Minibinder variants against an LHH domain-containing protein

The target is an LHH domain-containing protein from Pseudomonadota.

Target sequence: MSGIDGFQKHHIIPQQLKNHALLKEAGMNIHSIKNVIYLPRSADAHPTRTIHRGSHPKYTNSIEKKMDNLLKIGQNNNWTQTEYKDALRELIRSERANLRSGKTILNKNSIRTKGC

Starting binder: QHFSPRGRRALMEVLRDVFRALGSNPGMSRRDFMRHLNRAFRRTRASRTDRRIIKRNMRGFVNPADADDD

A model of the two together, with the target as the first chain:
């Protein structure tokens, strides 16, 4: 079975950013299981997680800006690969936590409906 | 710019807090971001010098699309 029923596989760092220099500096494969979370396609599939329904260009842009800034910090401070990897992992960990709790909204079509 | 080992640890701790806050409030104003950042500093043991350097490095994480430049 290629997926979980009612859920969408989501790359926390979106695949559109696969060629970003921060991934190269960190030595990170974008398909790492640490970069994957399954998100419900509707509120009925899960009570709290962020809903994934449709494209999320604002989310992707937000992730890219954070990665750009991490890359700049690493360059200015001569980070090793391990330091880049640790910083990237903190980004992924933090975004995973927000996606698990529903604090991050991927797009306007993914907002949980209130009370009805 | 050169961090002490404690400053590097503080940077990573602050990054964790900042990323969580930005993910939950993507429209966060610069004022609210700085307020959150200063609160995070109270939870670290970074020196005043390290805090100044960290603050400078964190400026790029404020949401520039909603920048409050005016």
């Amino acid at each position: 079975m290629s997926g979980i029923d009612g859920f969408q596989k989501h790359h926390i760092i979106p695949q559109q950013l696969k060629n970003h220099a921060l991934l190269k500096e960190a030595g990170m494969n974008i398909h790492s299981i640490k970069n994957v979370i399954y998100l419900p396609r509707s509120a009925d599939a899960h009570p709290t997680r962020t809903i994934h329904r449709g494209s999320h260009p604002k989310y992707t842009n937000s992730i890219e800006k954070k990665m750009d800034n991490l890359l700049k910090i690493g360059q200015n401070n001569n980070w090793t690969q391990t330091e880049y990897k640790d910083a990237l992992r903190e980004l992924i960990r933090s975004e995973r936590a927000n996606l698990r709790s529903g604090k991050t909204i991927l797009n306007k079509n993914s907002i949980r409906t209130k009370g009805c | 710019q050169h961090f002490s080992p404690r400053g590097r640890r503080a940077l990573m701790e602050v990054l964790r807090d900042v990323f969580r806050a930005l993910g939950s409030n993507p429209g966060m104003s610069r004022r609210d971001f700085m307020r959150h950042l200063n609160r995070a500093f109270r939870r670290t043991r970074a020196s005043r010098t390290d805090r100044r350097i960290i603050k400078r490095n964190m400026r790029g994480f404020v949401n520039p699309a909603d920048a409050d430049d005016d």

Nothing here is measured in an experiment: all structures and effects on binding are a model's predictions.

Design 1. The starting binder takes two swaps in helix 1, L to A at position 15 and F to E at position 19. Computed binding goes down. In the start, binder L15 rests against target L70, and binder F19 lies among target K66, L70, E90 and L91. The variant has no reliable placement on the target. The swaps remove hydrophobic bulk and would put an acid near target E90, either of which could explain the loss. The start remains the incumbent.

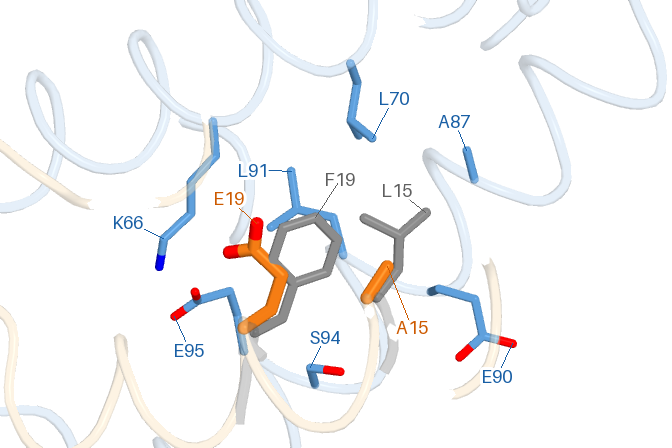
L to A at position 15 and F to E at position 19, laid onto the starting pose near target K66, L70, E90 and L91, with old side chains gray, new ones orange and target residues blue. Each close-up shows one of several predicted models, with close polar atoms joined by dashes; the discussion ignores those that don't recur across predictions.

Design 2. R to I at position 20, together with G to Q at position 23, is predicted to weaken binding severely. Binder R20, in helix 1, touches target S94 and has a backbone hydrogen bond to target N98. Binder G23, in the following loop, has one to target T104. The model cannot settle on a complex for the variant. The loop may need a backbone shape that favors glycine, but the effects of the swaps are not separated, and neither is kept.

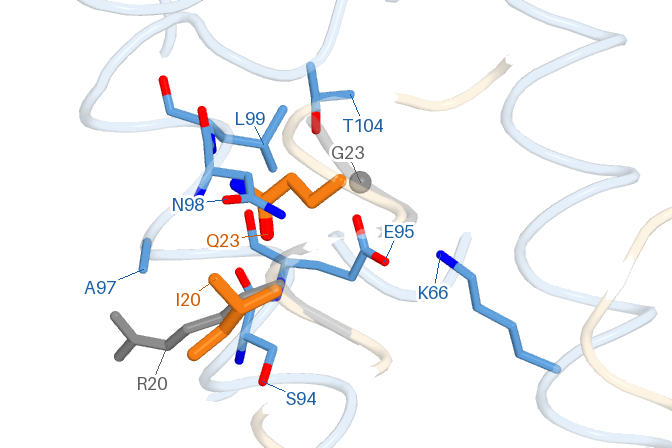
R to I at position 20 and G to Q at position 23, overlaid on the starting pose beside target S94, N98 and T104.

Design 3. The swaps are L to I at position 15 and F to L at position 19. The result is superior by the score. Binder I15 keeps the contact with target L70 and also reaches W79. Binder L19 holds on to target K66 and L91 but gives up L70 and E90. Elsewhere, binder M12 leaves target W79, and binder F61 leaves target I73. Unlike design 1, this pair keeps both positions large and hydrophobic, and it probably fits the patch better than the original pair, though neither swap can be credited alone. Both are carried forward in the new incumbent.

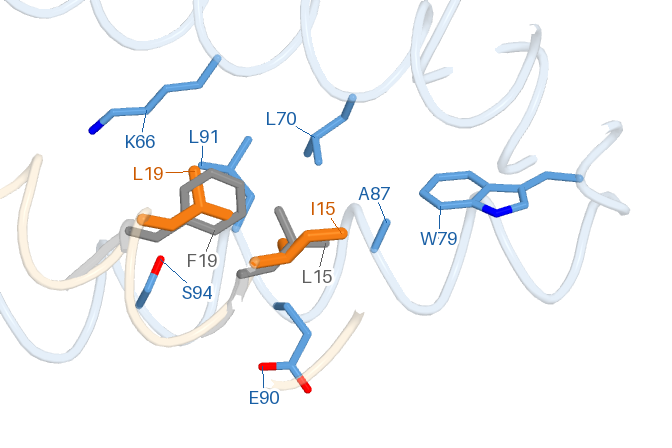
L to I at position 15 and F to L at position 19, with target K66, L70, W79 and L91.

Design 4. With N to Q at position 57, in helix 3, computed binding drops. The incumbent's N57 sits against target I73 and hydrogen-bonds to target N77. Q57 keeps that bond but loses I73, which binder F61 picks up. Farther away, binder R20, L22 and S24 lose their contacts with target N98, K66 and K103, respectively. The longer amide may nudge the binder out of position. The incumbent stands.

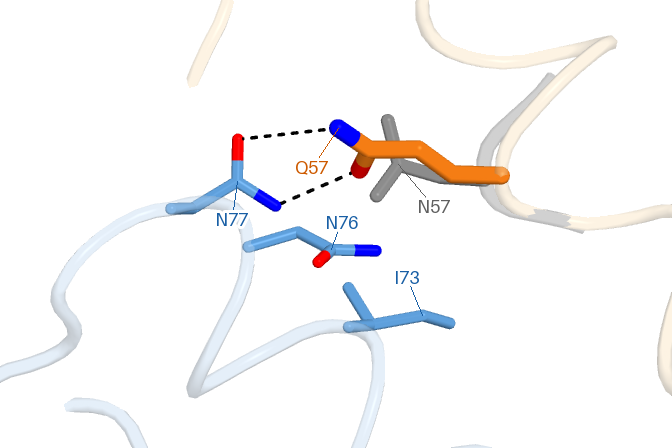
N to Q at position 57, next to target I73, N76 and N77.

Design 5. Q to H at position 1 and M to Y at position 12 are together predicted to be damaging. At the binder's N terminus, Q1 only grazes target N76 and N77, and H1 is just as loosely associated with target N78. In helix 1, binder M12 lies against target D86 and A87, whereas Y12 meets target E83 and D86 and hydrogen-bonds to the latter. The binder also adopts a different pose, perhaps to accommodate the rigid ring. The new hydrogen bond comes with no net benefit, and both swaps are dropped.

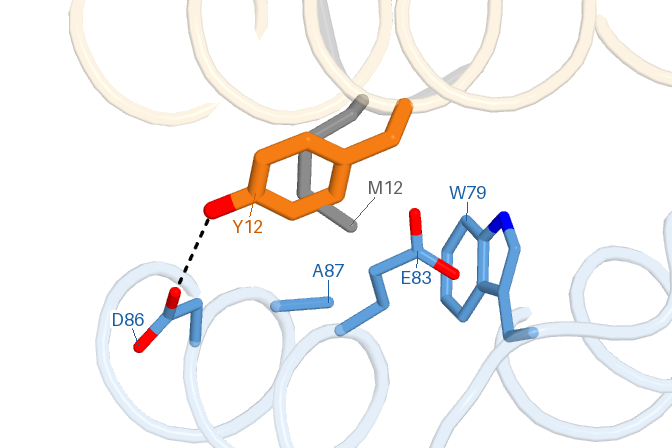
M to Y at position 12 near target E83, D86 and A87, with the old binder laid onto the new pose.

Design 6. N to S at position 57 sends computed binding sharply down. No dependable pose emerges for the variant. Serine is probably too short to both cover target I73 and bond to target N77, as the binder's asparagine does. Taken with the longer glutamine of design 4, this suggests that the site is sensitive to side-chain length. Binder N57 stays.

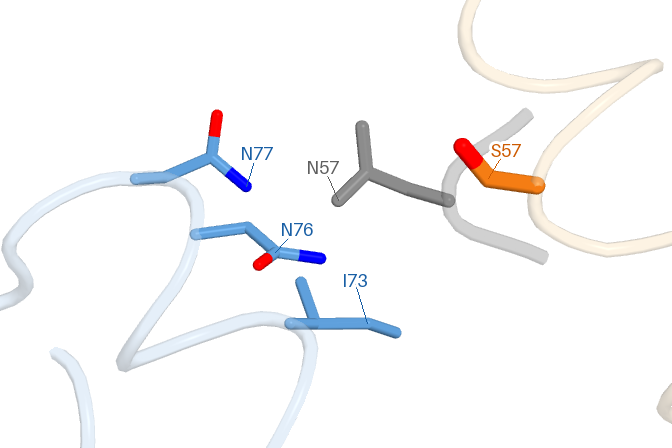
N to S at position 57, superposed on the incumbent's pose by target I73, N76 and N77.

Design 7. The swap R to N at position 16, in helix 1, is predicted to be highly damaging. Binder R16 lies along target E90 and forms a salt bridge with it. With asparagine there, the model cannot place the binder with confidence. The shorter, neutral side chain presumably lacks the reach and charge that suit this glutamate. The arginine is retained.

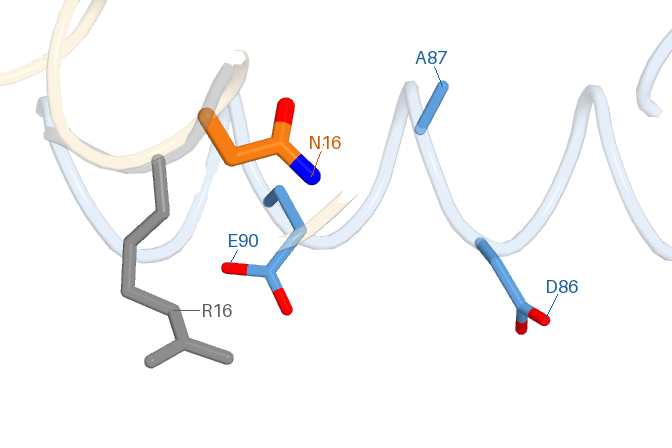
R to N at position 16, laid onto the incumbent's pose near target D86, A87 and E90.

Design 8. F to D at position 61, in helix 3, gives a design far inferior by the score. The ring of binder F61 nestles against target K66, N69 and L70, while the variant has no trustworthy pose. Aspartate might in principle pair with that lysine, but losing a broad nonpolar surface and putting a charge beside a leucine probably cost much more. The swap is discarded.

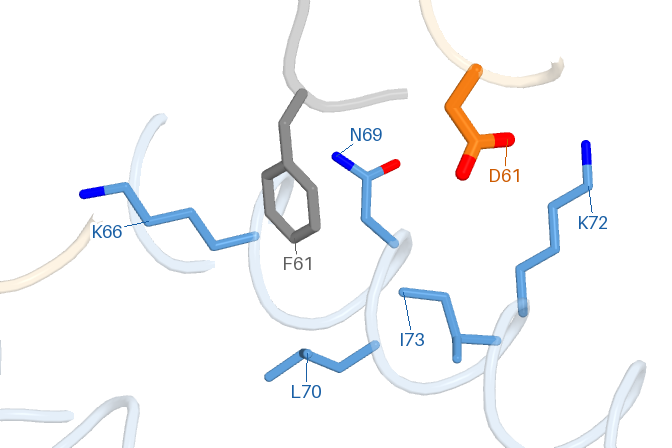
F to D at position 61, overlaid on the incumbent's pose with target K66, N69, L70 and I73.

Design 9. Q to R at position 1 and R to S at position 20 are predicted to be tolerated, with little change either way. Binder Q1 brushes target N76 and N77, and R1 has no lasting partner. Binder S20 lacks the backbone hydrogen bond of R20 to target N98 and only skims target S94. Binder F3, M12 and L19 gain contacts with target N77, W79 and E90, respectively, while binder L22 and S24 lose target K66 and K103. Arginine seems dispensable at position 20, so its removal alone is an unlikely explanation for design 2. The incumbent is unchanged.

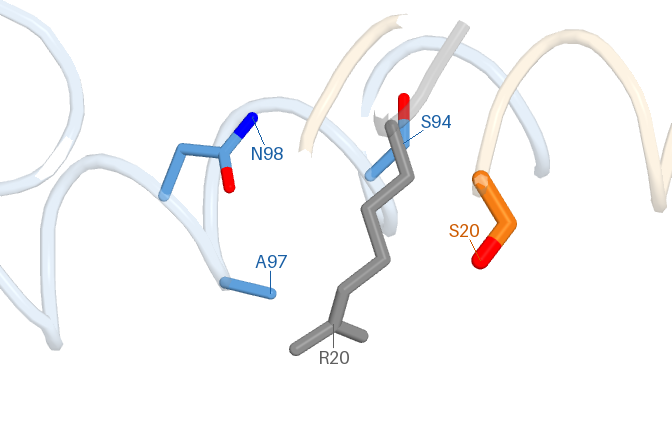
R to S at position 20, beside target S94, A97 and N98.

Design 10. After F to I at position 61, computed binding falls steeply. The phenylalanine's packing against target K66, N69 and L70 gives way to an uncertain placement. Isoleucine is hydrophobic, yet like aspartate it fares far worse, which suggests that this site needs the size or flat shape of the ring. Binder F61 stays.

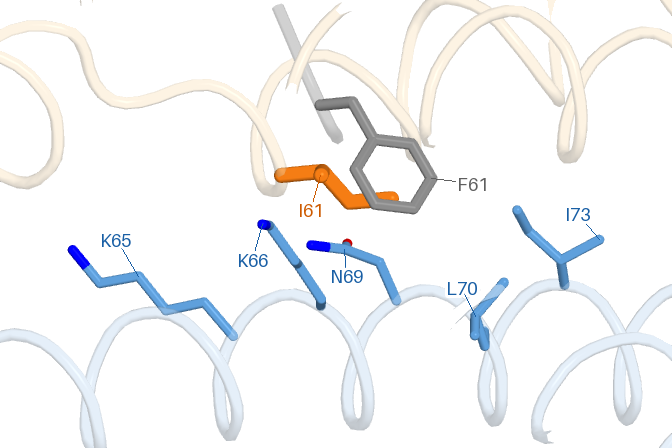
F to I at position 61, among target K66, N69, L70 and I73.

Design 11. G to A at position 60, in helix 3, is predicted to weaken binding greatly. The backbone of binder G60 hydrogen-bonds to target N69, and the alanine variant yields no convincing complex. Even a methyl group may crowd this close approach, or the backbone may need a conformation that glycine adopts more easily. Design 3 is still the incumbent.

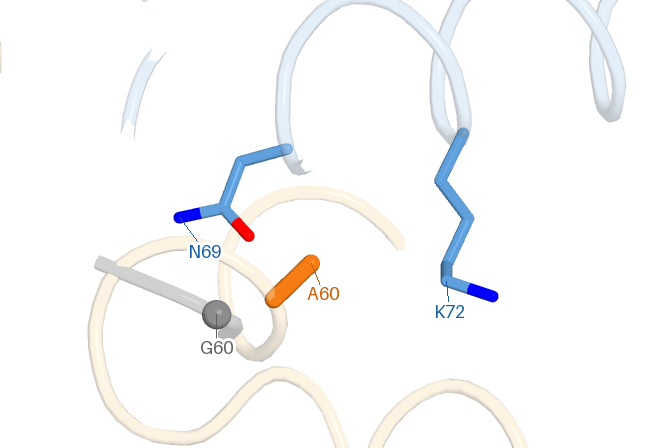
G to A at position 60, near target N69 and K72.

Design 12. With H to I at position 36, in helix 2, computed binding goes up by a large margin. Neither side chain makes steady contact with the target, and the contact changes appear in the loop after helix 1. Binder G23 moves its backbone hydrogen bond from target T104 to K66. Binder S24 leaves target K103, gaining a backbone hydrogen bond to target S62 and a hydrogen bond to the backbone of target I105. Isoleucine may improve the binder's internal packing and so reposition the loop, but the contacts do not establish a cause. This design becomes the incumbent.

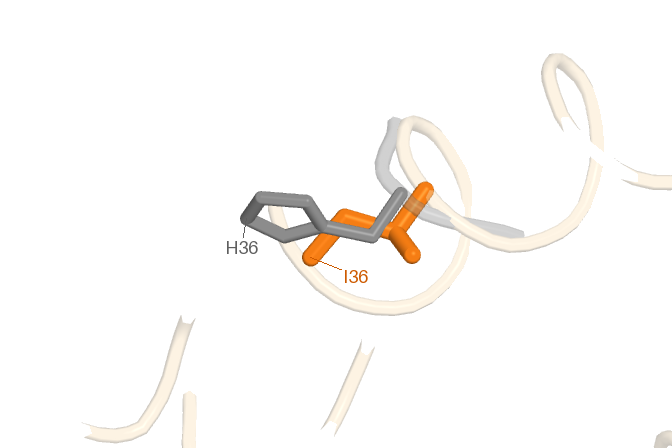
H to I at position 36, with no target residue close enough to be drawn.

Design 13. N to A at position 25 leaves computed binding about level. This binder loop residue hydrogen-bonds to target K66 through its backbone, and alanine does the same. The amide side chain therefore appears to add little. The incumbent keeps N25.

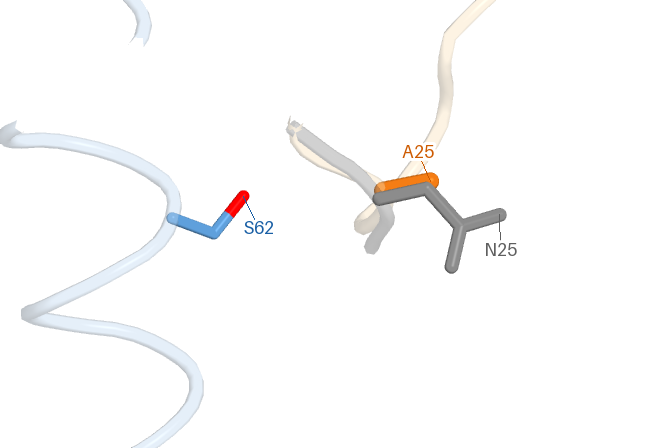
N to A at position 25, with target S62.

Design 14. L to T at position 22, at the end of helix 1, is roughly equivalent by the score. Binder L22 leans on target K66, and T22 preserves that contact while adding a hydrogen bond to it. Lysine offers both a nonpolar stem and a charged tip, so the polar gain may simply offset the smaller hydrophobic surface. The swap is not carried forward.

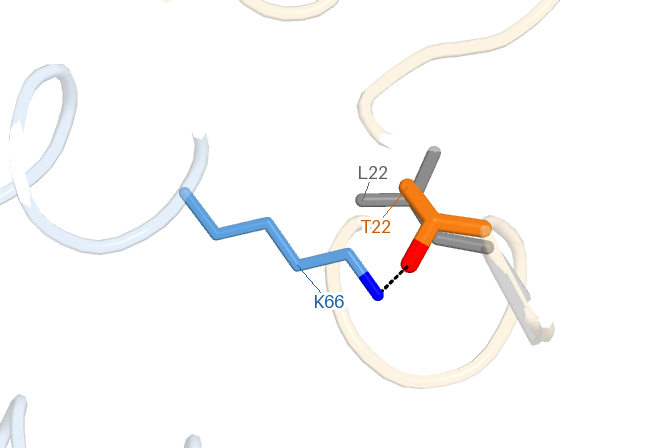
L to T at position 22, beside target K66.

Design 15. The swap L to K at position 19 is predicted to be very damaging. In the incumbent, binder L19 presses against target E90 and L91. The lysine variant cannot be positioned reliably, despite the chance of pairing with that glutamate. A likely reason is the cost of burying a charge against target L91, which would also fit the acid tried here in design 1. Leucine remains.

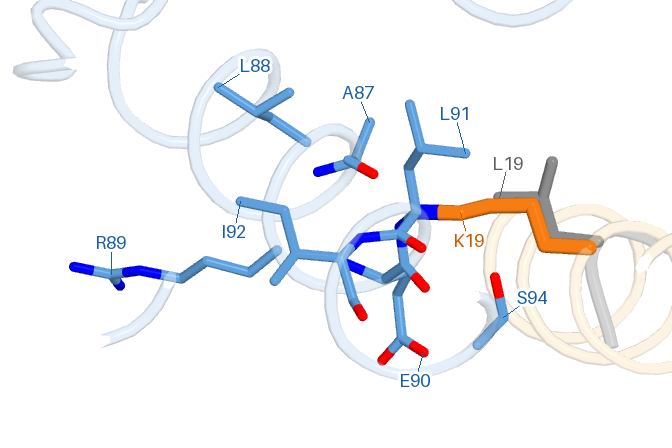
L to K at position 19, laid onto the incumbent's pose near target A87, E90, L91 and S94.

Design 16. S to P at position 24, in the loop after helix 1, is predicted to strengthen binding. Binder P24 keeps the serine's backbone hydrogen bond to target S62 and its packing against T104. It loses the bond to the backbone of target I105 but adds contact with K103. Elsewhere, binder R8 gains a hydrogen bond to the backbone of target N77, and the backbone of binder G23 gains one to target N98. Proline plausibly stiffens the loop in a shape that suits the target. The swap is kept.

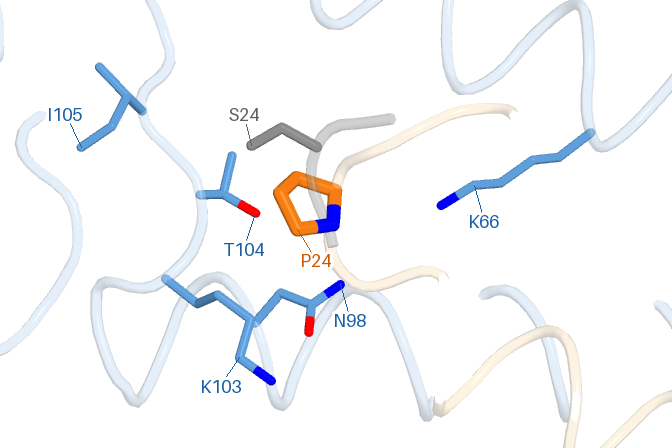
S to P at position 24, with target N98, K103, T104 and I105.

Design 16 is the best overall, with predicted binding far above that of the start. It carries L to I at position 15, F to L at position 19, S to P at position 24 and H to I at position 36.

Final binder: QHFSPRGRRALMEVIRDVLRALGPNPGMSRRDFMRILNRAFRRTRASRTDRRIIKRNMRGFVNPADADDD

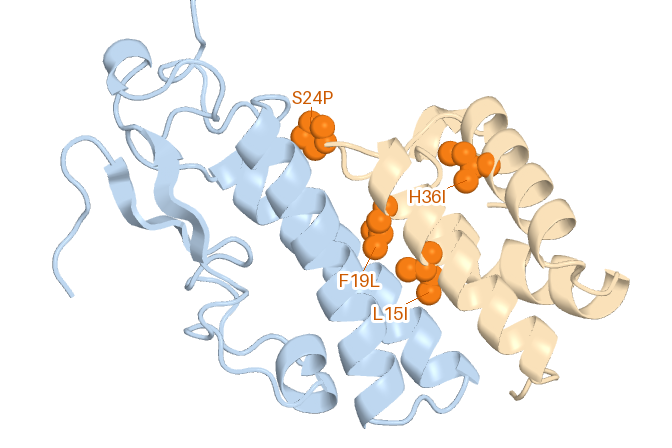
The whole final complex, with the target pale blue, the binder pale orange and the side chains that differ from the start as orange spheres.

The predictions favor a binder that lays a hydrophobic face over target L70, I73, W79 and L91. On binder helix 1, that means isoleucine at 15 and leucine at 19, supported as a pair, with arginine at 16 beside target E90. On helix 3, they favor phenylalanine at 61 against target K66, N69 and L70, glycine at 60 next to target N69, and asparagine at 57 for target I73, N76 and N77. Binder R8 forms a modelled salt bridge with target E83, though no swap tests its importance.

The binder loop after helix 1 engages the target largely through its backbone, and does best with proline at 24 beside the retained glycine at 23. Away from the interface, isoleucine at 36 is strongly favored over histidine. There is latitude for threonine at 22, alanine at 25, and arginine at 1 combined with serine at 20.

The predictions argue against a charge at binder position 19, a short neutral residue at 16, a longer or shorter side chain at 57, added bulk at 60 and loss of the ring at 61. Tyrosine at 12, alanine at 15, isoleucine at 20 and glutamine at 23 also call for caution, although each appears only alongside another swap.